Mutations in a minibinder designed against a Micromonosporaceae 8-oxo-dGTP diphosphatase

The starting design was a 90-residue helical minibinder, modelled against a mostly loop-lined surface of 8-oxo-dGTP diphosphatase from Micromonosporaceae. None of the binders was made or assayed, and all structures and outcomes are computed.

Target sequence: MHVVVTGALVENGAVLLVHRRPTRRAYPDLWDLPGGHVEAGESELQALAREMREELGVHIVAESSSRLGDWHAGSGEDAVHVGVWQIGDWVGSPTNRAPDEHDDIAWVGISELSGLPLVHDDMAALVRSLREPDRLPRRDEARTAASPSGPEVHRCSPLRS

Starting binder sequence: MKKKKKLAKKIKKKAKKLMKELEKDWPGEVDKIVAIAKDFVKDYMRGGGKAAKKKAKKKIKAKSKRLSPRHIAMLEYMQYELEDLERRLR

Co-folded model of the target and the binder:
């Protein structure tokens, strides 16, 4: 059984998703939450923090993270257990730092998830249950107005078509 | 060596860019970490990333009552980004 952790970064009613390359063996050409396997000796939260740094270049504030639930797929040795965490606060602007694994990252409106090919319906259900916490005025204002762009992170890209 | 001087210039430039980004994201919060961040860059240039991280860890621990979890995350973000840049340039 594979133990995986994924994180939902939510901002302005959108969640950050990664698009798995069509060449990936597992779940090719599908939108997913960023994350990865929990390694020996790691907690889920430790793995979450490591994966967010490695895949997106962001450093999460661990105290701001809470576990939303999980989903399961597959059977036998190919069975996967995926923990899903909400990340309330992070430092840095997301960029695609794992281009060998993902060919796109995008902010996707939570209400628009049903229009995307996702890795699992249960992931979408968990993300749809999210509410943005009351905005931290300085954070939202600073990110919207002052964030220097990294690579463009778009909404509702037609790249898959 | 010319390669070492070039690396130092890129590290300093990256550190300045990161501090500017953090100030835009959280105006006024960067002042709380400036002294530790500047010392980290100096220590990095003198003794490398491992030594600089050890010294920064001690300074963070000494000031932990005055630093929020976000301030600590900002410092760790900077340390990680500078080490990542050096790895890519080697």
């Amino acid at each position: 059984m594979h133990v995986v952790v994924t994180g939902a970064l939510v901002e302005n009613g959108a969640v950050l998703l990664v698009h798995r390359r069509p060449t990936r063996r597992a779940y090719p050409d599908l939108w997913d939450l960023p994350g990865g396997h929990v390694e020996a000796g790691e907690s889920e939260l430790q793995a979450l923090a490591r994966e967010m740094r490695e895949e997106l270049g962001v450093h999460i504030v661990a105290e701001s993270s809470s576990r939303l639930g999980d989903w399961h797929a597959g059977s036998g040795e190919d069975a996967v257990h995926v923990g899903v965490w909400q990340i309330g606060d992070w430092v840095g602007s997301p960029t695609n730092r794992a281009p060998d694994e993902h060919d796109d990252i995008a902010w996707v409106g939570i209400s628009e998830l049903s229009g995307l090919p996702l890795v699992h319906d249960d992931m979408a259900a968990l993300v749809r249950s999210l509410r943005e916490p009351d905005r931290l005025p300085r954070r939202d204002e600073a990110r919207t107005a002052a964030s220097p762009s990294g690579p463009e992170v778009h909404r509702c890209s037609p790249l898959r078509s | 060596m010319k390669k070492k001087k070039k690396l130092a210039k890129k590290i300093k430039k990256k550190a300045k860019k990161l501090m500017k980004e953090l100030e835009k994201d959280w105006p006024g919060e960067v002042d709380k970490i400036v002294a530790i961040a500047k010392d980290f860059v100096k220590d990095y240039m003198r003794g490398g990333g491992k030594a600089a991280k050890k010294k920064a860890k001690k300074k963070i621990k000494a000031k932990s009552k005055r630093l929020s979890p976000r301030h600590i995350a900002m410092l760790e973000y900077m340390q990680y980004e500078l080490e990542d840049l050096e790895r890519r340039l080697r």

Helix 4 of the binder supplied most of the interface. Its P69 rested on target E63, M74 on target V91, Y77 across target H59, V91 and G92, and Y80 on target R53. Binder E76 lay against target H59 and hydrogen-bonded to it. Salt bridges joined binder R70 to target D89, and binder E81 and D84 to target R97. From a binder loop, W26 reached target V91 and R139, and P27 reached target A142. Each candidate was built on, and compared with, the best design up to that point, called the reference.

1. The first candidate combined D25A, E76P and E81K. Binder D25, in helix 1, had only grazed target R138, R139, A142 and R143, while E76 had bonded to target H59 and E81 had paired with target R97. Carrying these mutations, the binder was predicted to interact far more weakly than the reference, and no reliable pose emerged. Proline lacks a backbone NH and tends to disrupt the middle of a helix, and lysine would bring a positive charge up to an arginine. Either could have contributed, but this candidate did not separate the mutations.

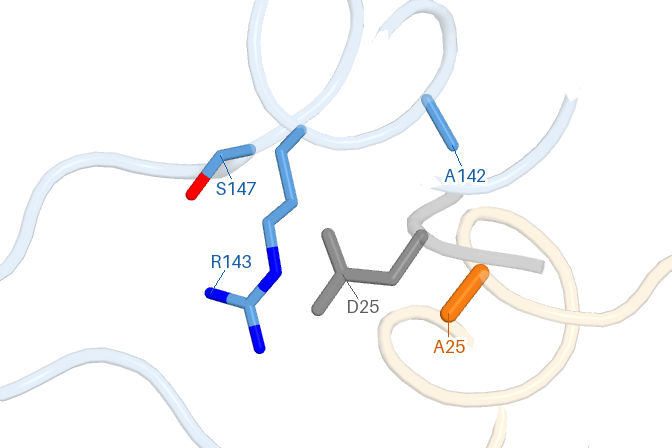
Binder D25A, with the variant laid onto the earlier pose near target A142, R143 and S147, showing the old side chain in gray, the new one in orange and target residues in blue. These views use one predicted model apiece and draw its polar contacts as dashes; the description keeps to bonds found in a majority of the models.

2. M74V replaced the helix 4 methionine that lay against target V91. Engineered into the reference, it greatly loosened predicted binding, and the binder could not be placed with confidence. Valine is also hydrophobic, but it is shorter, branches close to the backbone and is less suited to a helix. The contact with target V91 may therefore have depended on the reach and flexibility of methionine.

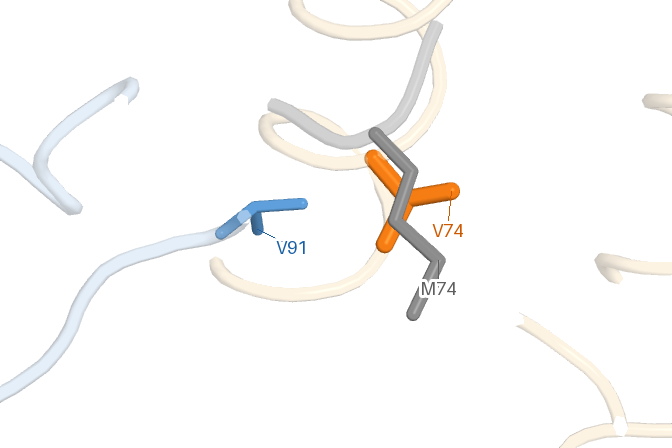
Binder M74V, shown with target V91.

3. E29F, A73L and D84M were introduced together. Binder E29, in helix 2, had no persistent target contact, A73 sat at the fringe of target H59, I60, V61 and V91, and D84 formed a salt bridge with target R97. With these mutations, computed affinity fell sharply and no dependable pose remained. Methionine could not have kept the salt bridge, and leucine might have crowded the space above the target loops. The share of each mutation remained unknown.

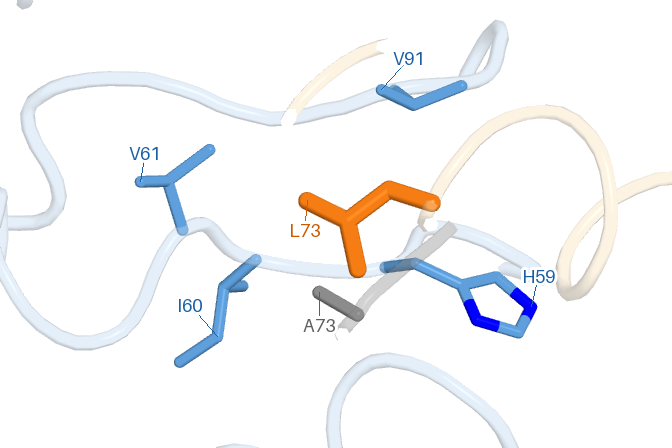
Binder A73L, shown with target H59, I60, V61 and V91.

4. E81K was next examined alone, reversing the charge of a binder residue paired with target R97. Swapped into the reference, it impaired predicted binding. The lysine lay close to the like-charged target R97. Binder E76 and Y80 also lost their packing against target H59 and R53, respectively, although binder R70 gained a contact with target L136. Replacing attraction with repulsion probably unsettled this end of the helix. The loss was smaller than in candidate 1, suggesting that D25A, E76P or both had added to that result.

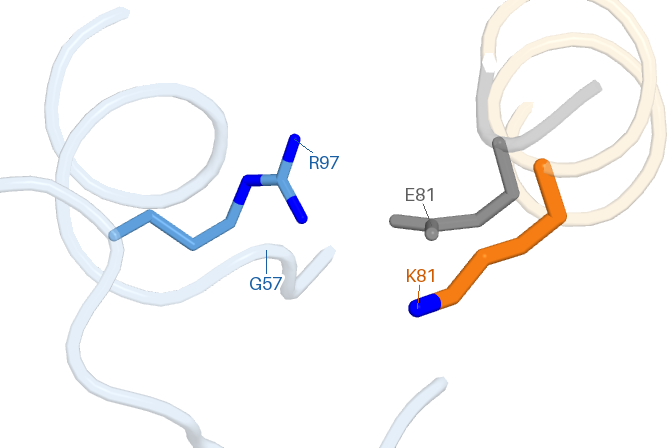
Binder E81K, shown with target G57 and R97.

5. P69R changed the proline near the start of helix 4, which rested on target E63. The predicted result was approximate parity with the reference, which was retained. Arginine kept the contact with target E63 and added a salt bridge to it. An exposed ion pair can yield little once the costs of shedding water and ordering a long side chain are paid, which may explain the lack of gain.

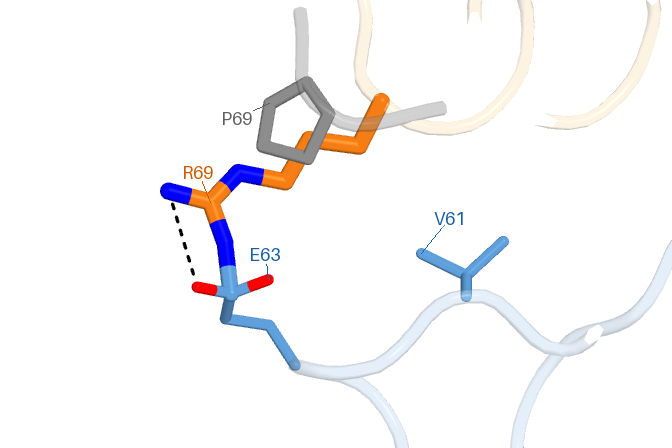
Binder P69R, shown with target V61 and E63.

6. Y77H altered the binder ring that lay across target H59, V91 and G92. This mutation was expected to raise affinity, and the candidate became the reference. Histidine packed against the same target residues, so the contacts alone did not explain the gain. Its smaller, more polar ring may have fitted better on a patch made of a histidine, a valine and exposed glycine backbone.

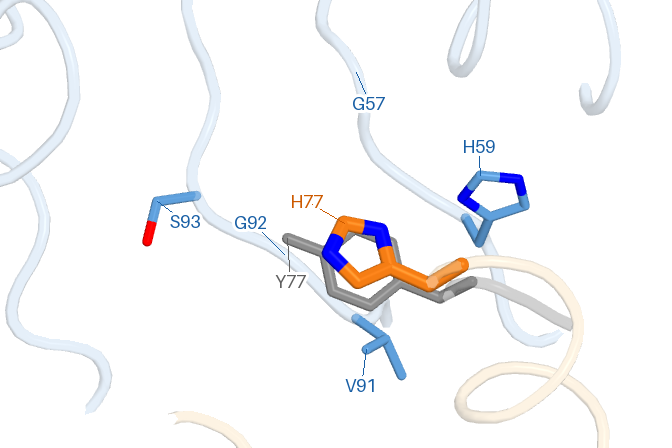
Binder Y77H, shown with target G57, H59, V91, G92 and S93.

7. R70W, E76H and Y80N were combined on helix 4. In the reference, binder R70 paired with target D89, and E76 touched target H59 with a backbone hydrogen bond. Binder Y80 lay on target R53 and H59 and hydrogen-bonded to the R53 backbone. The modelled interaction roughly matched that of the reference, and the mutations were not kept. The pose shifted, with W70 lying on target V61 and D89 and hydrogen-bonding to the latter. Binder H76 still touched target H59 and N80 still touched target R53, both without the earlier hydrogen bonds. The broad tryptophan surface may have offset those losses.

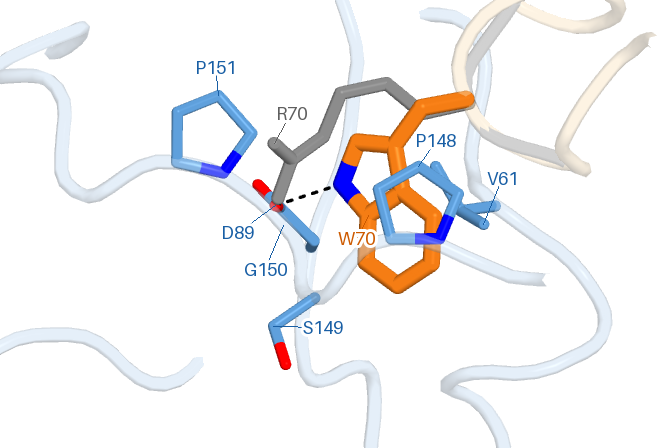
Binder R70W, with the old binder laid onto the new pose near target V61, D89, P148, S149, G150 and P151.

8. G49A, in helix 3, was paired with L75V, in helix 4. Neither original residue touched the target consistently. Engineered into the reference, the pair tightened predicted binding, and both mutations were carried forward. The new residues also made no lasting target contact, so any benefit was presumably indirect. Alanine favors a helix more than glycine does, and valine could have adjusted packing within the binder, but neither was examined alone.

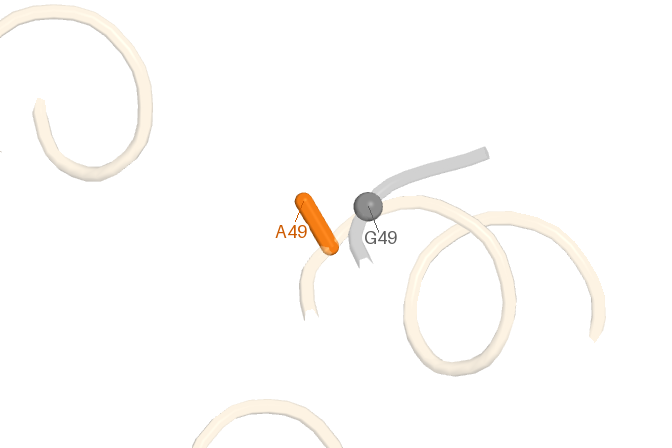
Binder G49A, with no target residue close enough to be drawn.

9. P69T and A73Q changed binder residues that rested on target E63 and V91, respectively. With this pair, computed affinity dropped steeply. The pose shifted, T69 touched target V61 and E63 and hydrogen-bonded to the latter, and Q73 spread over target H59, I60, V61 and V91. The added contacts thus came with a poorer result, perhaps because they were made at the cost of displacing helix 4 from a better position.

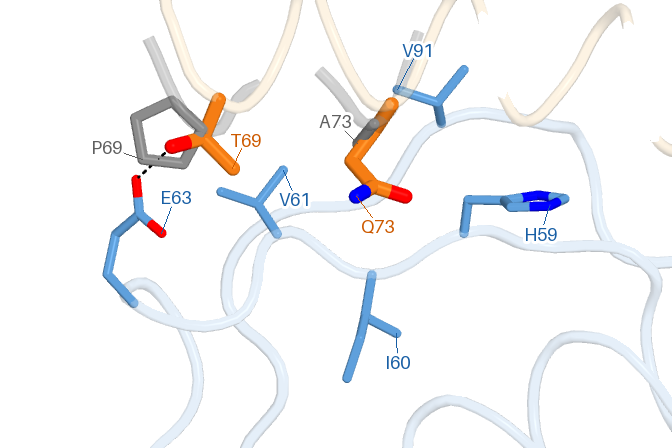
Binder A73Q and P69T, shown with target H59, I60, V61, E63 and V91.

10. H77E put an acid in place of the binder histidine covering target H59, V91 and G92. Swapped into the reference, it severely impaired predicted binding, and no credible pose was obtained. Both tyrosine and histidine had offered this patch a flat ring. Glutamate lacks that surface and would probably have paid a penalty for partly burying its charge beside a valine.

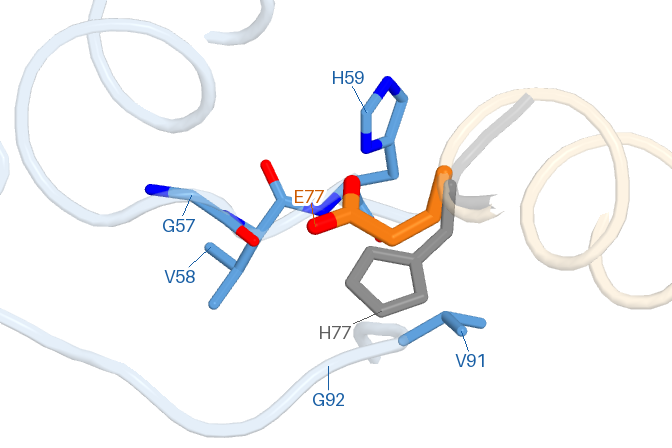
Binder H77E, with the variant laid onto the earlier pose near target G57, V58, H59, V91 and G92.

11. E76D and H77K altered neighboring binder residues that both touched target H59, with H77 also covering target V91 and G92. The predicted result was a large loss relative to the reference. The shorter D76 scarcely reached target H59. K77 kept the packing and hydrogen-bonded to the backbone of target G57, but brought its charge near target R97. Repulsion and the missing ring were plausible causes, although E76D could also have contributed.

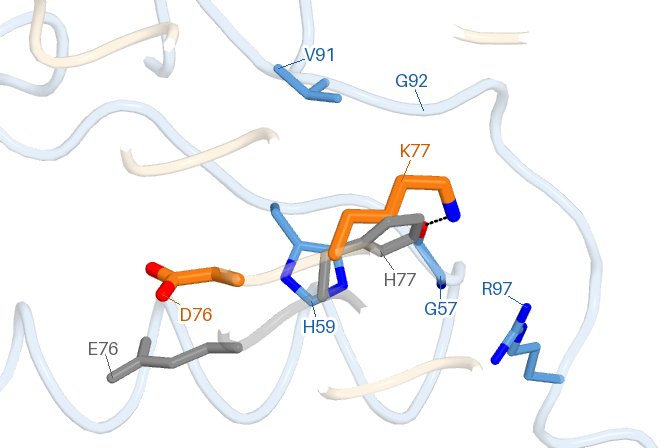
Binder H77K and E76D, shown with target G57, H59, V91, G92 and R97.

12. D25K was combined with Q79M. Binder D25 lightly touched target R138, and Q79, in helix 4, had no regular target contact. The pair was expected to lower affinity. K25 only brushed target W90, and M79 did not engage the target. Because target R135, R138 and R139 make the nearby loop rich in positive charge, exchanging an acid for a base may have been unfavorable even with so little direct contact.

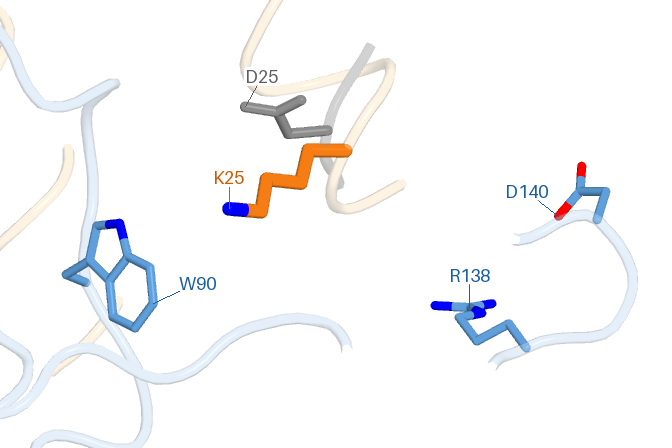
Binder D25K, shown with target W90, R138 and D140.

13. Q79M was then examined alone, at a binder position that had stayed clear of the target. Carrying it, the binder formed a predicted interaction about as strong as that of the reference, and the mutation was not adopted. Methionine again made no sustained target contact. This pointed to D25K as the likely source of the loss in candidate 12.

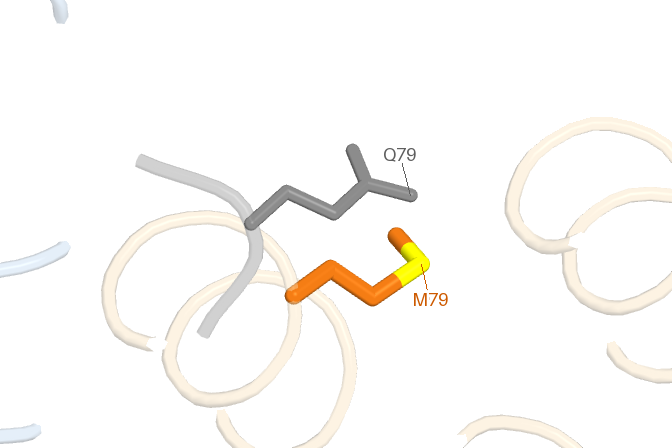
Binder Q79M, with no target residue near enough to be drawn.

14. R70S replaced the binder arginine that formed a salt bridge with target D89. Engineered into the reference, it loosened modelled binding. Serine made only glancing contact with target V61, D89 and V91. It gave up both the charge and the bulk of arginine, and apparently supplied nothing comparable to the tryptophan contacts of candidate 7.

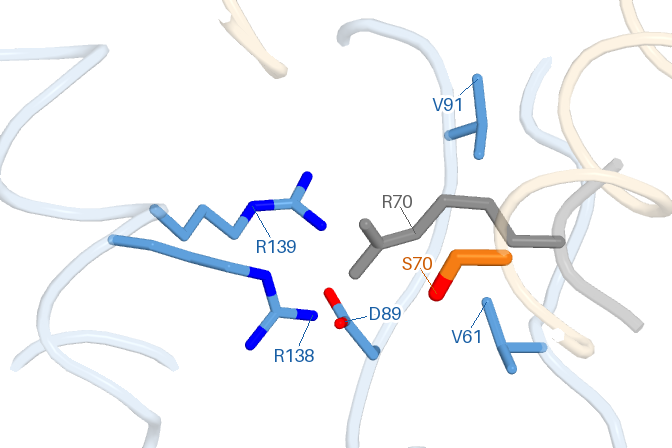
Binder R70S, shown with target V61, D89, V91, R138 and R139.

15. R70L was paired with A73Q, at binder positions that had engaged target D89 and V91, respectively. With these mutations, predicted affinity stayed about where it was, and the reference was unchanged. L70 lay on target V61, Q73 lay on target H59, I60 and V61, and binder Y80 lost its hold on target R53. The new packing may have compensated for the lost salt bridge. Tolerance of A73Q here cast suspicion on P69T in candidate 9, though the different partner mutations prevented a firm assignment.

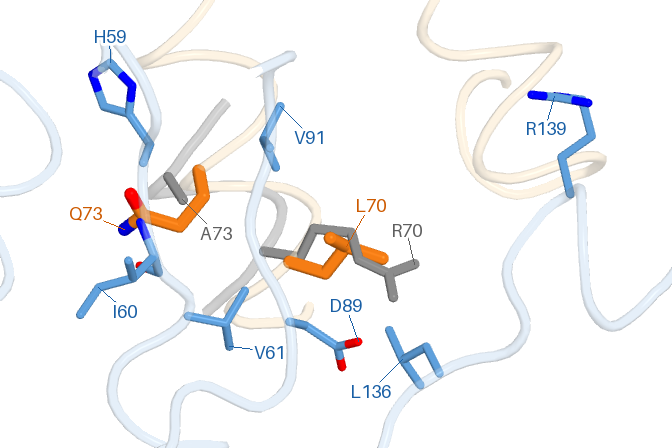
Binder R70L and A73Q, shown with target H59, I60, V61, D89, V91, L136 and R139.

16. L22M, W26F and M45L were introduced together. Binder L22, in helix 1, just reached target V91, the loop residue W26 lay on target V91 and R138, and M45, in helix 2, had no stable target contact. Swapped into the reference, the set boosted predicted binding and was carried forward. M22 now packed against target V91, F26 kept V91 but no longer packed on R138, and L45 stayed off the target. A snugger hydrophobic cluster around target V91 was a plausible explanation, but no single mutation could be credited.

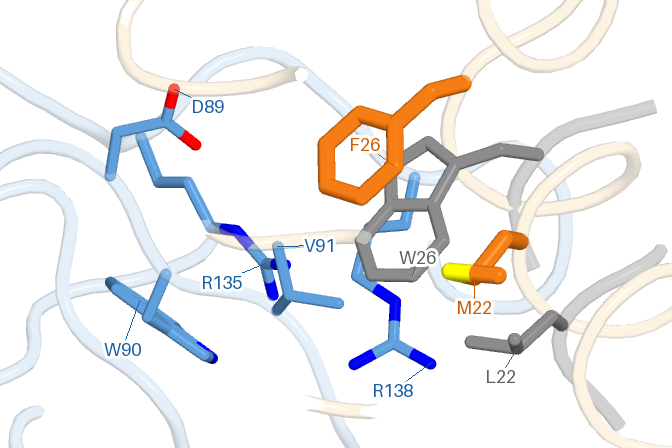
Binder W26F and L22M, shown with target D89, W90, V91, R135 and R138.

17. P69E placed an acid at the binder position resting on target E63. The computed result was a large loss relative to the reference. E69 touched target E63 and hydrogen-bonded to its backbone, but the like charges lay close together and the pose shifted. Binder D25 gained a hydrogen bond to the backbone of target G92, and binder K65 reached target E63. Meanwhile, binder R70 approached the like-charged target R135, and binder M74 left target V91. Since arginine had been tolerated at position 69, charge repulsion was a likelier cause than removal of proline itself.

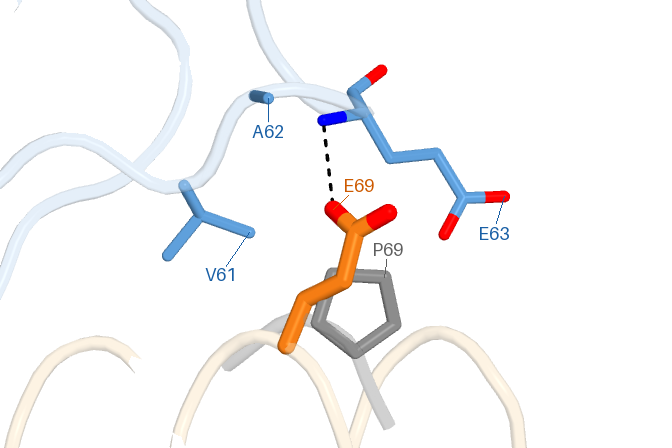
Binder P69E, shown with target V61, A62 and E63.

The best design overall was candidate 16, which carried L22M, W26F, M45L, G49A, L75V and Y77H. It was predicted to bind far better than the starting design, and its interface was modelled with confidence.

Final binder sequence: MKKKKKLAKKIKKKAKKLMKEMEKDFPGEVDKIVAIAKDFVKDYLRGGAKAAKKKAKKKIKAKSKRLSPRHIAMVEHMQYELEDLERRLR

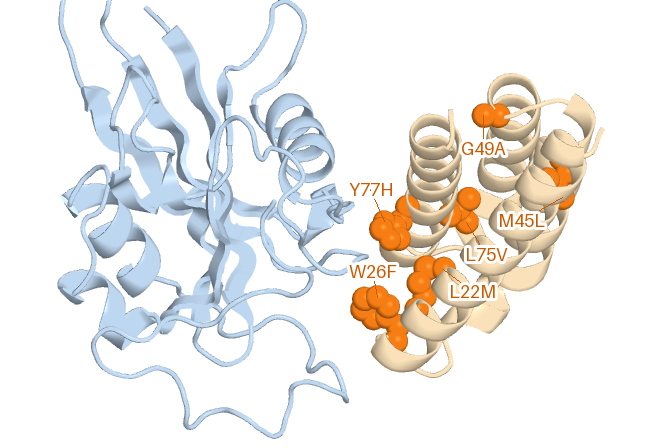
The final complex, with the target in pale blue, the binder in pale orange and the side chains that differ from the start as orange spheres.

The predictions favored a hydrophobic cluster around target V91, supplied in the final binder by M22, F26 and M74, with methionine much preferred to valine at position 74. Beside it, binder position 77 did best with a compact ring. Its histidine covered target H59, V91 and G92 and, in the final model, hydrogen-bonded to H59, while binder Y80 lay on target R53 and H59. Away from the interface, G49A and L75V were favored as a pair.

Around this center, the predictions favored complementary charges: binder E81 and D84 against target R97, binder D25 against target R138, and binder R70 against target D89. Large nonpolar or aromatic residues at position 70 were tolerated alongside other mutations, and either proline or arginine served at position 69. The models argued against serine at binder position 70, glutamate at 69 or 77, and lysine at 81 or, probably, 25. Lysine at 77, proline at 76 and threonine at 69 were also suspect, although each appeared only in combination.